# Sequence changes in a nanobody against the bacterial ribonuclease P protein component

A single phenylalanine marks the site studied here, on the bacterial ribonuclease P protein component. Most of its neighbors are charged or polar: glutamates, aspartates, threonines, an arginine and two histidines, most of them on helices. The protein is the partner of the catalytic RNA that trims precursor tRNAs. The binder was a nanobody of 126 residues. Every structure and every verdict on binding below was computed; nothing was measured.

Target sequence: MPVLQTRKEFLRVQGHGRKFRGKHLLLLIANGPNRIGLTVSRKVGNAVIRNRVRRRLREILRTHPDLLCSGYDHVVVALPSAAGAEYFTMTEELTCLLERARDWVSHKRSSSD

Starting binder sequence: QVQLVESGGGLVQAGDSLRLSCAASGRTSSIYTMGWFRQALGKEREFVAVINWSGGSTYYTDSVKGRFTISRDNAKNTVYLQMNSLKPEDTAVYYCARLIRLGPSYDPENLRPLYWGQGTQVTVSS

This is the structural model for those sequences.
């Protein structure tokens, strides 16, 4: 799974990308070569908690490759409330955001935005 | 608080068609992965069909392939099961469910029910 590596790459997706907001997660997508970026807010918790959240998000993305938008880079941001979210809650929300993004991409041709 | 309400069941003859509906109500903005299960008297509840949010991916148990079609109307928060060429062995209580996918495909082994409807009876006489 190709990954975003630099701060510049993350900022370009965040600055030019389309946002899909949930309670615990923010998804941003922008045209690009199918790279994935994960950002876990420091407010989520200590390094152990943040790494657990990051691992959960990677597993969800790895197990749902069909939900990713071809031709787009994706950034998933874990918001502070993600610290208390259960695995199934995170899975439901992230897959919902990915499906909303896919719907937006599929209808982009009929929309001027 | 999400409620799933099935409708459209009834008594029909073998070879007939029937369409089930599953309407979601309550404080939901979106119904993700949805499916149909059925339970015949004295048997375990079994998977019938699943559809993803957009309707682009579906999966069916082998015994209903080619006869049943799952579909959805997201404007109405409703999922449908069109059942054609009904057989006596299709007799069961049919449950709609909100599902979560935890694996790489829509095979039933990767699906976990989160919510169930109350069920609707389908009886197919010979």
């Amino acid at each position: 799974m190709p990954v975003l590596q630099t701060r510049k790459e993350f900022l370009r997706v965040q600055g030019h990308g389309r946002k899909f907001r949930g309670k615990h997660l923010l998804l941003l997508i922008a045209n690009g070569p199918n790279r994935i970026g994960l950002t876990v807010s420091r407010k989520v918790g200590n390094a152990v908690i943040r790494n657990r959240v990051r691992r959960r998000l990677r597993e969800i993305l790895r197990t749902h490759p069909d939900l990713l938008c071809s031709g787009y880079d994706h950034v998933v941001v874990a918001l502070p409330s993600a610290a208390g979210a259960e695995y199934f809650t995170m899975t439901e929300e992230l897959t919902c955001l990915l499906e909303r993004a896919r719907d937006w991409v599929s209808h982009k041709r009929s929309s001027s935005d | 608080q999400v409620q799933l309400v099935e409708s459209g069941g009834g008594l029909v003859q073998a070879g007939d068609s029937l369409r089930l509906s599953c309407a979601a109500s309550g404080r939901t903005s979106s119904i993700y992965t949805m499916g149909w299960f059925r339970q015949a008297l004295g048997k375990e509840r079994e998977f019938v069909a699943v559809i993803n949010w957009s309707g682009g991916s579906t999966y069916y148990t082998d015994s209903v392939k080619g006869r049943f079609t799952i579909s959805r109307d997201n404007a109405k928060n409703t999922v449908y099961l069109q059942m054609n060429s009904l057989k006596p062995e299709d007799t069961a209580v049919y449950y709609c469910a909100r599902l979560i996918r935890l694996g790489p495909s829509y095979d039933p082994e990767n699906l976990r029910p989160l919510y169930w409807g109350q069920g609707t009876q389908v009886t197919v006489s010979s």

Residues are numbered sequentially along each chain. In the starting model, the binder's third loop (CDR3) did much of the work. I100, L102 and R112 packed against the target's F88, and I100 also lay against T91 and E92. R98 formed a salt bridge with E92. R101 formed another with D66, and it bonded to the backbones of T63 and H64. From CDR1, Y32 packed on E92; from CDR2, W53 packed on E99 and D103, with a backbone hydrogen bond to E99. Each trial below altered the baseline, meaning the best design so far.

## Trial 1: R112K

As a result of R112K in CDR3, predicted affinity toward the target was neither gained nor lost, and the starting design remained the baseline. R112 had packed on the target's F88, and K112 did the same. Both side chains are long and positively charged, which probably explains why the exchange was tolerated.

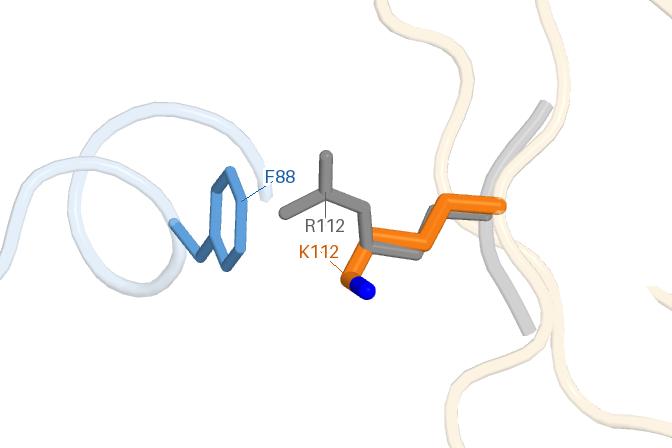
Close-up of the binder mutation R112K beside the target's F88, with the old side chain gray, the new one orange and the target blue. Dashes in these pictures mark polar contacts in a single prediction; the text counts only contacts that most of the models share.

## Trial 2: T33H and I100Q

Here is what T33H and I100Q together were predicted to do to this binder: they lowered its affinity, and the baseline stood. T33, in CDR1, had made only slight contact with the target's E99, whereas I100 had packed on F88, T91 and E92. Neither new side chain could be placed reliably. Glutamine is polar and may have suited F88 less well than isoleucine, but the pair was not separated.

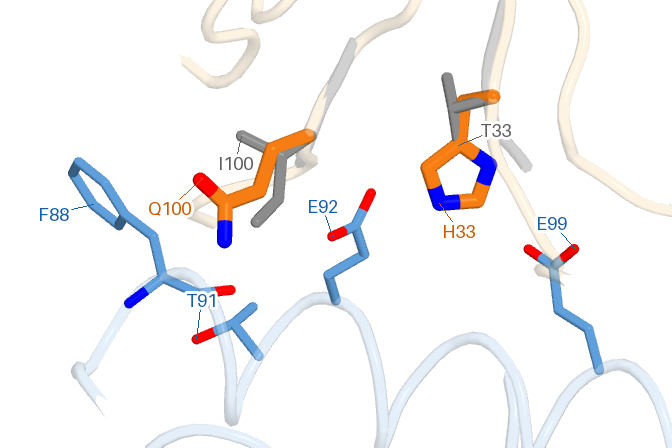
Close-up of T33H and I100Q, laid onto the earlier design's pose, near the target's F88, T91, E92 and E99.

## Trial 3: Y106I

For the binder in complex with the target, the Y106I variant was predicted to be an affinity-reducing change, so the baseline was retained. Y106, in CDR3, had lightly touched the target's D66 and E99. The model gave no dependable position for I106. Isoleucine lacks tyrosine's hydroxyl and aromatic ring, and a purely greasy side chain was probably a poorer neighbor for two acids.

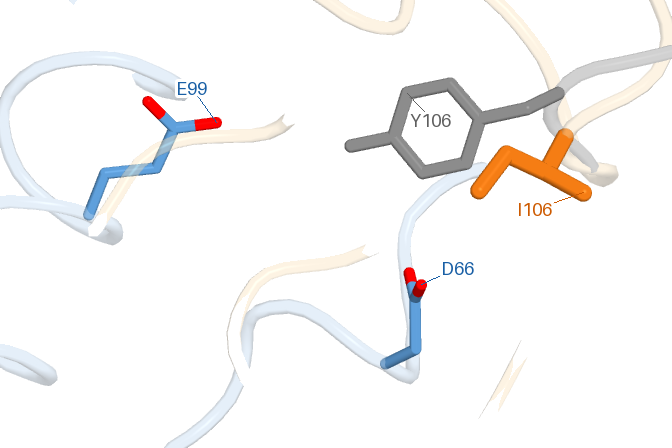
Close-up of the binder mutation Y106I near the target's D66 and E99.

## Trial 4: S30N

The binder bearing S30N was predicted to engage the target as tightly as the baseline did, and the baseline was left unchanged. S30, in CDR1, had only grazed the target's C96, and the contacts of N30 could not be read with confidence. Serine and asparagine are both uncharged and polar, and a position with so little contact probably had little to lose.

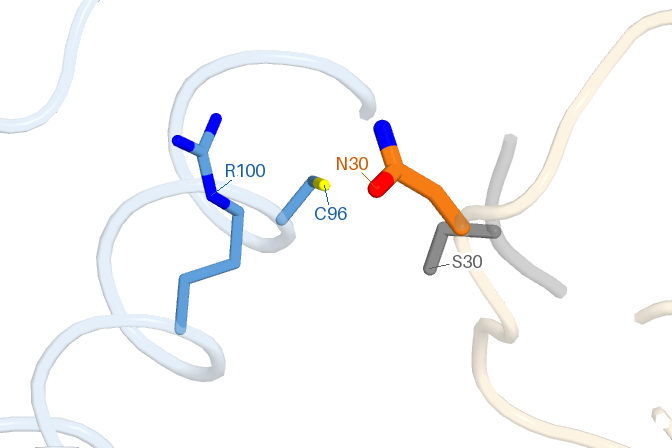
Close-up of the binder mutation S30N near the target's C96 and R100.

## Trial 5: Y32N

According to the prediction, Y32N made the binder far better at holding the target, and this variant became the new baseline. Y32, in CDR1, had packed on the target's E92. The shorter N32 made light contact with E92, T95, C96 and E99 instead. A small polar side chain probably suited this largely polar stretch better than a bulky aromatic ring, although such light contacts do not by themselves account for so large a gain.

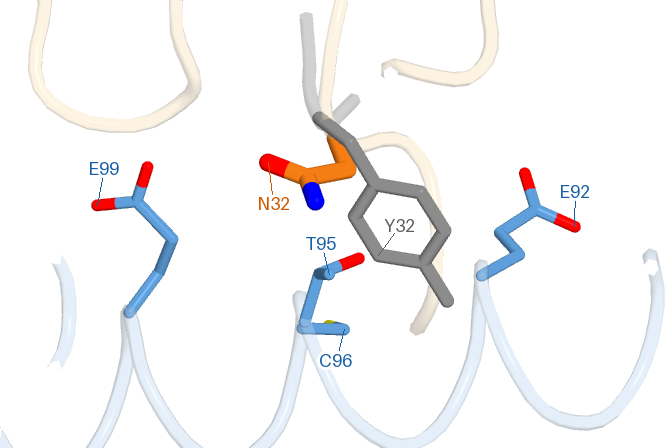
Close-up of the binder mutation Y32N near the target's E92, T95, C96 and E99.

## Trial 6: L102Y

As a result of L102Y, much of the predicted affinity toward the target was lost, and the Y32N design stayed the baseline. L102, in CDR3, had packed on the target's F88; Y102 merely brushed H64. The whole pose shifted, and two neighboring contacts vanished: R101 against H64, and R112 against F88. Tyrosine is larger and more polar than leucine, so it probably did not fit the space beside F88.

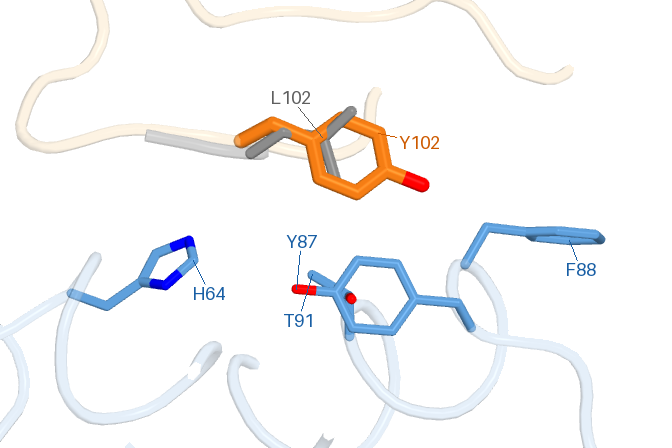
Close-up of the binder mutation L102Y near the target's H64, Y87, F88 and T91.

## Trial 7: N32Y and G56D

Here is what N32Y and G56D together were predicted to do to this binder: they lowered its affinity, and the baseline was kept. N32Y restored the original CDR1 tyrosine, which now packed on the target's C96. In CDR2, G56 had made no steady contact, while D56 gained a salt bridge with the target's R102. That new bond evidently did not make up the deficit. The loss is consistent with asparagine being preferred at position 32, though D56 may have contributed.

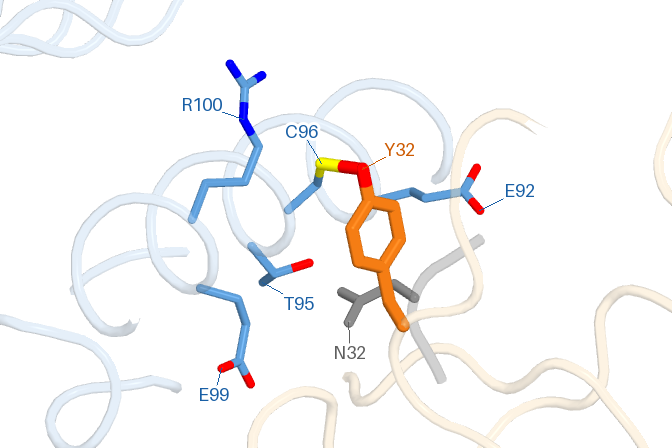
Close-up of the binder mutation N32Y near the target's E92, T95, C96, E99 and R100.

## Trial 8: N52R

For the binder in complex with the target, the N52R variant was predicted to be a strongly affinity-reducing change, and it was not carried forward. N52, in CDR2, had lightly touched the target's E99. An arginine might have been expected to attract that acid, yet R52 had no trustworthy placement. Its greater bulk may have been the problem, but the contacts do not settle the matter.

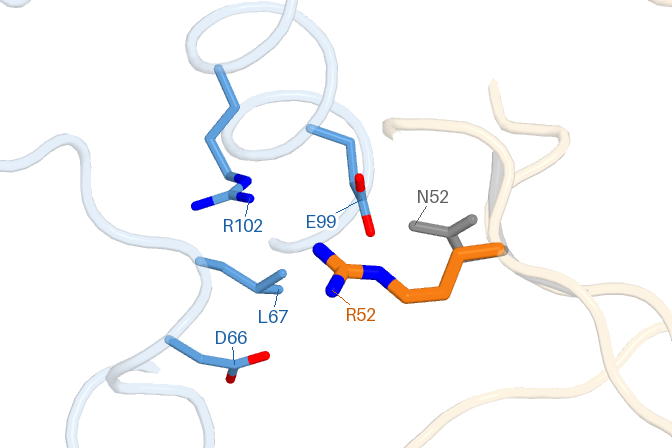
Close-up of the binder mutation N52R near the target's D66, L67, E99 and R102.

## Trial 9: R101T

The binder bearing R101T was predicted to engage the target far less tightly than the baseline did, so the baseline held. R101, in CDR3, had formed a salt bridge with the target's D66, packed on H64 and made a hydrogen bond to H64 through its own backbone. The contacts of T101 could not be resolved. Threonine is short and uncharged, so it could not have replaced the salt bridge, a likely reason for the loss.

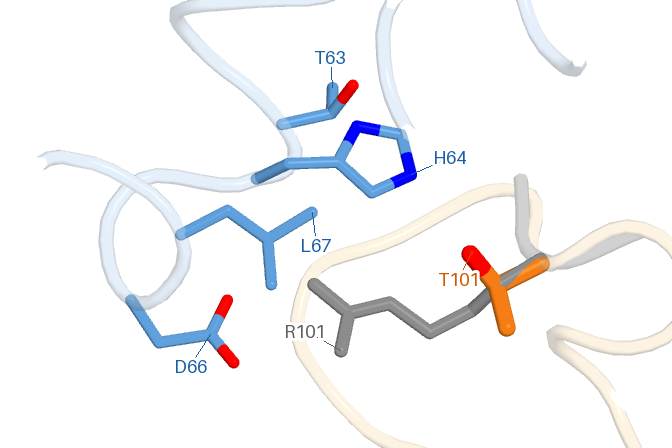
Close-up of R101T, laid onto the earlier design's pose, near the target's T63, H64, D66 and L67.

## Trial 10: R112K

According to the prediction, R112K made the binder better at holding the target, and the design carrying both Y32N and R112K became the baseline. This was the mutation of the first trial, now made beside N32 rather than Y32. Again, arginine and lysine both packed on the target's F88. The contacts do not show why the exchange helped here when it had been neutral before.

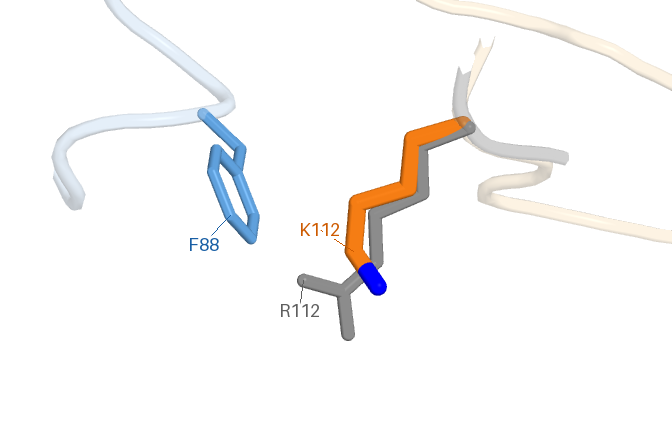
Close-up of the binder mutation R112K, made in the Y32N design, beside the target's F88.

## Trial 11: K112V

As a result of K112V, much of the predicted affinity toward the target was lost, and the baseline was unchanged. K112 had packed on the target's F88, while V112 had no reliable position. Valine is hydrophobic, as might seem fitting beside a phenylalanine, but it is short and uncharged. The loss suggests that a long, positively charged side chain was needed here.

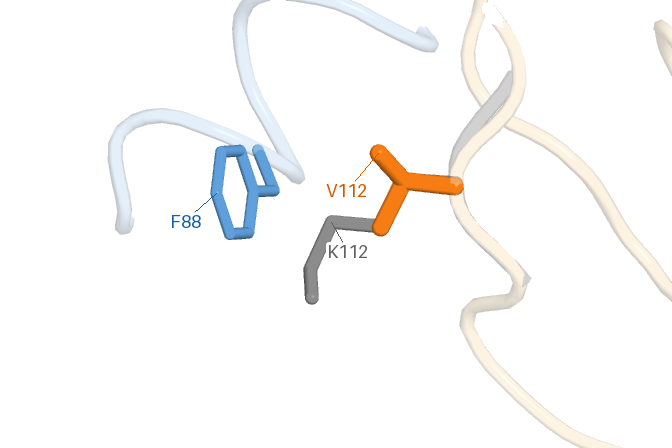
Close-up of K112V, laid onto the earlier design's pose, beside the target's F88.

## Trial 12: P104A

Here is what P104A was predicted to do to this binder: it lowered affinity by a large margin, and the baseline stood. P104, in CDR3, had made only light contact with the target's T63 and D66, too little to explain such a drop. A104 could not be placed with confidence. Proline makes a backbone more rigid than alanine does, so the loop may have lost a shape it needed.

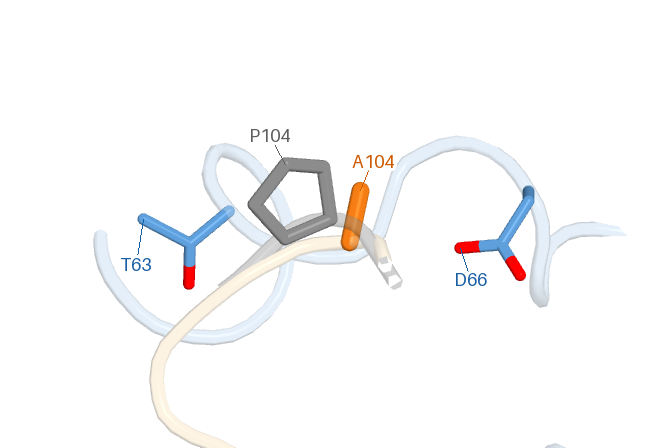
Close-up of P104A, laid onto the earlier design's pose, near the target's T63 and D66.

## Trial 13: W53L

For the binder in complex with the target, the W53L variant was predicted to be a strongly affinity-reducing change, and the baseline was kept. W53, in CDR2, had packed on the target's E99, R100 and D103. No clear contacts emerged for L53. Leucine is hydrophobic but much smaller and not aromatic, so it probably could not cover the same surface.

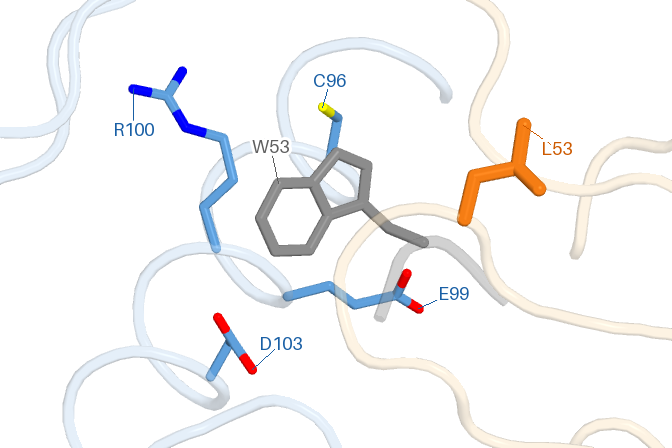
Close-up of the binder mutation W53L near the target's C96, E99, R100 and D103.

## Trial 14: L102I and G103E

The binder bearing L102I and G103E was predicted to engage the target far less tightly than the baseline did, and neither mutation was retained. L102 had packed on the target's F88, and its CDR3 neighbor G103 had lightly touched T63 and H64. Both replacements lacked a dependable placement. Isoleucine differs from leucine only in shape, whereas glutamate brought bulk and negative charge; their shares of the loss cannot be told apart.

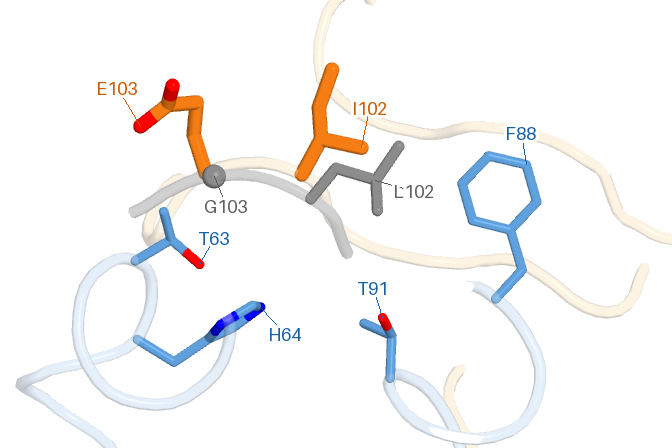
Close-up of L102I and G103E, laid onto the earlier design's pose, near the target's T63, H64, F88 and T91.

## Trial 15: L102T and G103W

According to the prediction, L102T and G103W made the binder far worse at holding the target, so the baseline remained. The same two positions were involved, with L102 against F88 and G103 lightly touching T63 and H64. Neither T102 nor W103 settled into a clear position. Threonine is smaller and more polar than leucine, and tryptophan is far larger than glycine. Either change could have done the damage.

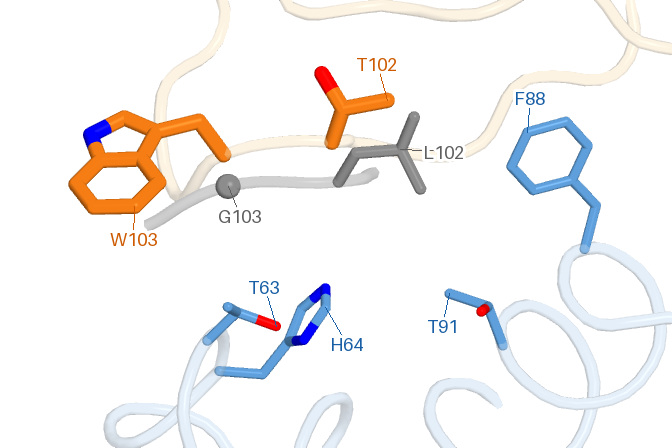
Close-up of L102T and G103W, laid onto the earlier design's pose, near the target's T63, H64, F88 and T91.

## Trial 16: W53E

As a result of W53E, much of the predicted affinity toward the target was lost, and the baseline held. The tryptophan's packing on the target's E99, R100 and D103 was again at stake, and E53 could not be positioned reliably. Glutamate lacks the broad aromatic surface and would have placed a negative charge near two acids, a probable source of repulsion.

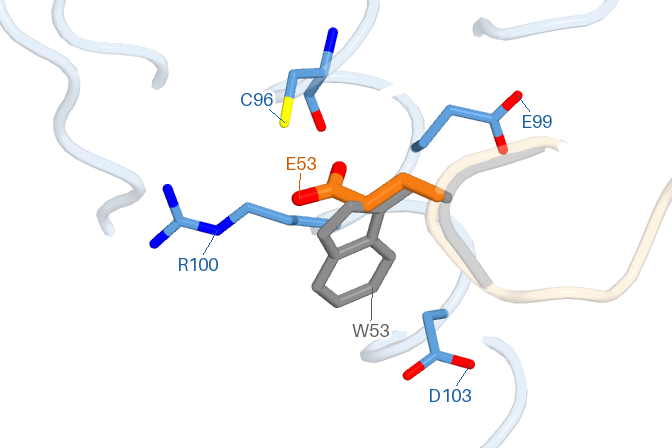
Close-up of W53E, laid onto the earlier design's pose, near the target's C96, E99, R100 and D103.

## Trial 17: I100T and L102I

Here is what I100T and L102I together were predicted to do to this binder: they lowered its affinity by a large margin, and the baseline was unchanged. I100 had packed on the target's F88 and E92, and L102 on F88. The model was unsure of both new side chains. Threonine is more polar than isoleucine and may have weakened the greasy contact, but the part played by each mutation remains unknown.

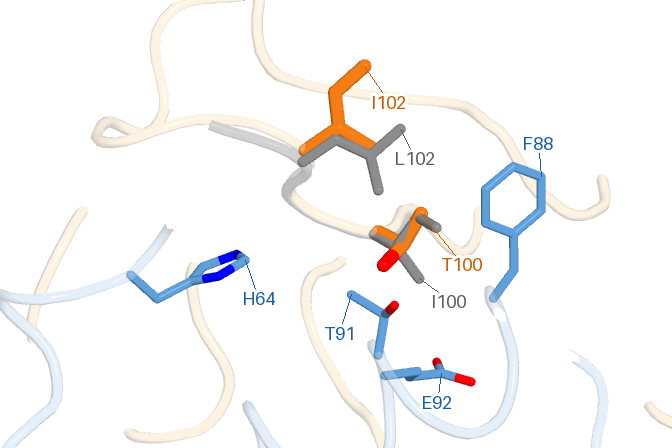
Close-up of I100T and L102I, laid onto the earlier design's pose, near the target's H64, F88, T91 and E92.

## Trial 18: K112Q

For the binder in complex with the target, the K112Q variant was predicted to be a strongly affinity-reducing change, and K112 was kept in the baseline. The lysine had packed on the target's F88; Q112 had no settled position. Glutamine is fairly long and polar but carries no charge, so the result again points to positive charge as the feature that mattered.

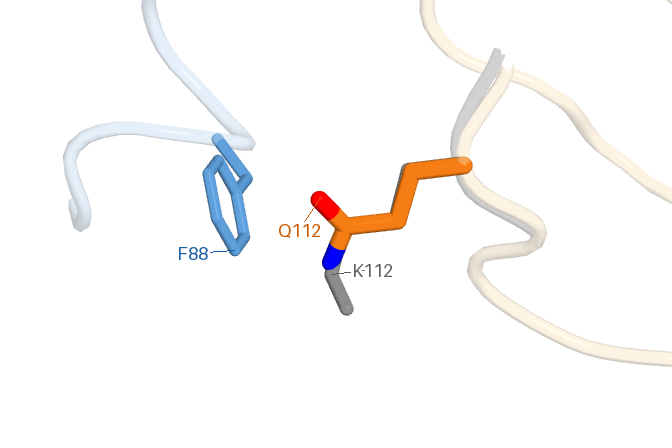
Close-up of K112Q, laid onto the earlier design's pose, beside the target's F88.

## Trial 19: G56R and I100V

The binder bearing G56R and I100V was predicted to engage the target more tightly than the baseline did, and it became the new baseline. G56 had made no steady contact, whereas R56 lightly touched the target's D103, S106 and H107. I100 had packed on F88 and E92; the slightly smaller V100 packed on T91 and E92. An arginine near an aspartate is a favorable pairing of charges, and valine stayed hydrophobic, but the gain cannot be assigned to either mutation alone.

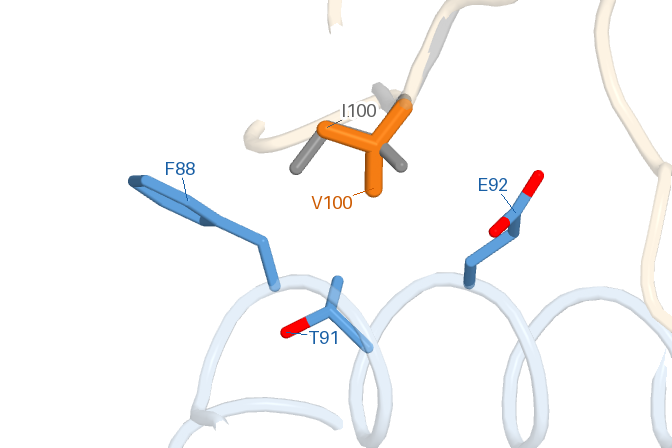
Close-up of the binder mutation I100V near the target's F88, T91 and E92.

## The final design

The last baseline was the best design overall, carrying Y32N, G56R, I100V and R112K. It was predicted to bind far better than the starting design, and its modelled interface was confident.

Final binder sequence: QVQLVESGGGLVQAGDSLRLSCAASGRTSSINTMGWFRQALGKEREFVAVINWSGRSTYYTDSVKGRFTISRDNAKNTVYLQMNSLKPEDTAVYYCARLVRLGPSYDPENLKPLYWGQGTQVTVSS

In this model, N32 bonded to the target's T95 and packed on C96, while N52 and Y106 each formed a hydrogen bond with E99. L102, K112 and L114 surrounded F88. One blemish remained: the binder's R27 lay close to the target's K23, and both are positively charged.

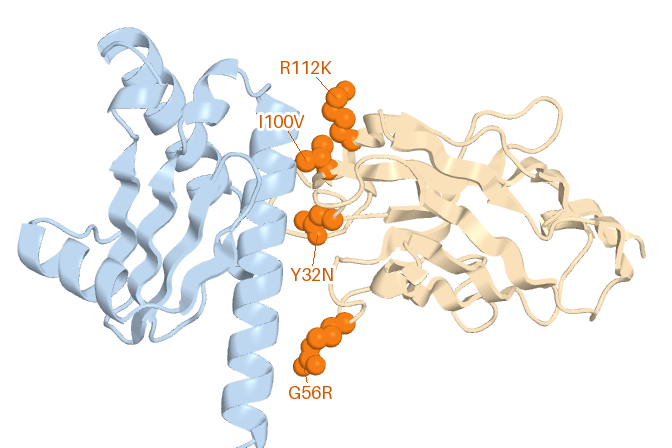
The whole final complex, with the target pale blue, the binder pale orange and the side chains that differ from the start shown as orange spheres.

## What this target wants from a binder

Around the target's F88, the predictions favored leucine at binder position 102 and a long, positively charged side chain at 112. Tyrosine at 102 was heavily penalized on its own; isoleucine and threonine there failed only in company with other mutations. At 112, lysine matched or beat arginine, while valine and glutamine both failed.

Along the acidic helix face, the predictions favored a broad aromatic side chain at 53, where neither leucine nor glutamate could stand in for tryptophan. They also favored a small polar residue at 32, asparagine over tyrosine, and N52 over a bulky arginine. At 100, a hydrophobic residue looked preferable to glutamine or threonine, and at 56 arginine looked more promising than aspartate, but all of these were tested only in pairs.

At the other edge, R101 appeared to be needed for its salt bridge with D66, and P104 and Y106 were also best left alone. Changes to G103 came only in losing pairs, so caution there is sensible but unproven. Overall, the predictions favor keeping the CDR3 contacts intact, matching positive side chains to the target's acids, and avoiding added negative charge or bulk where the fit is already close.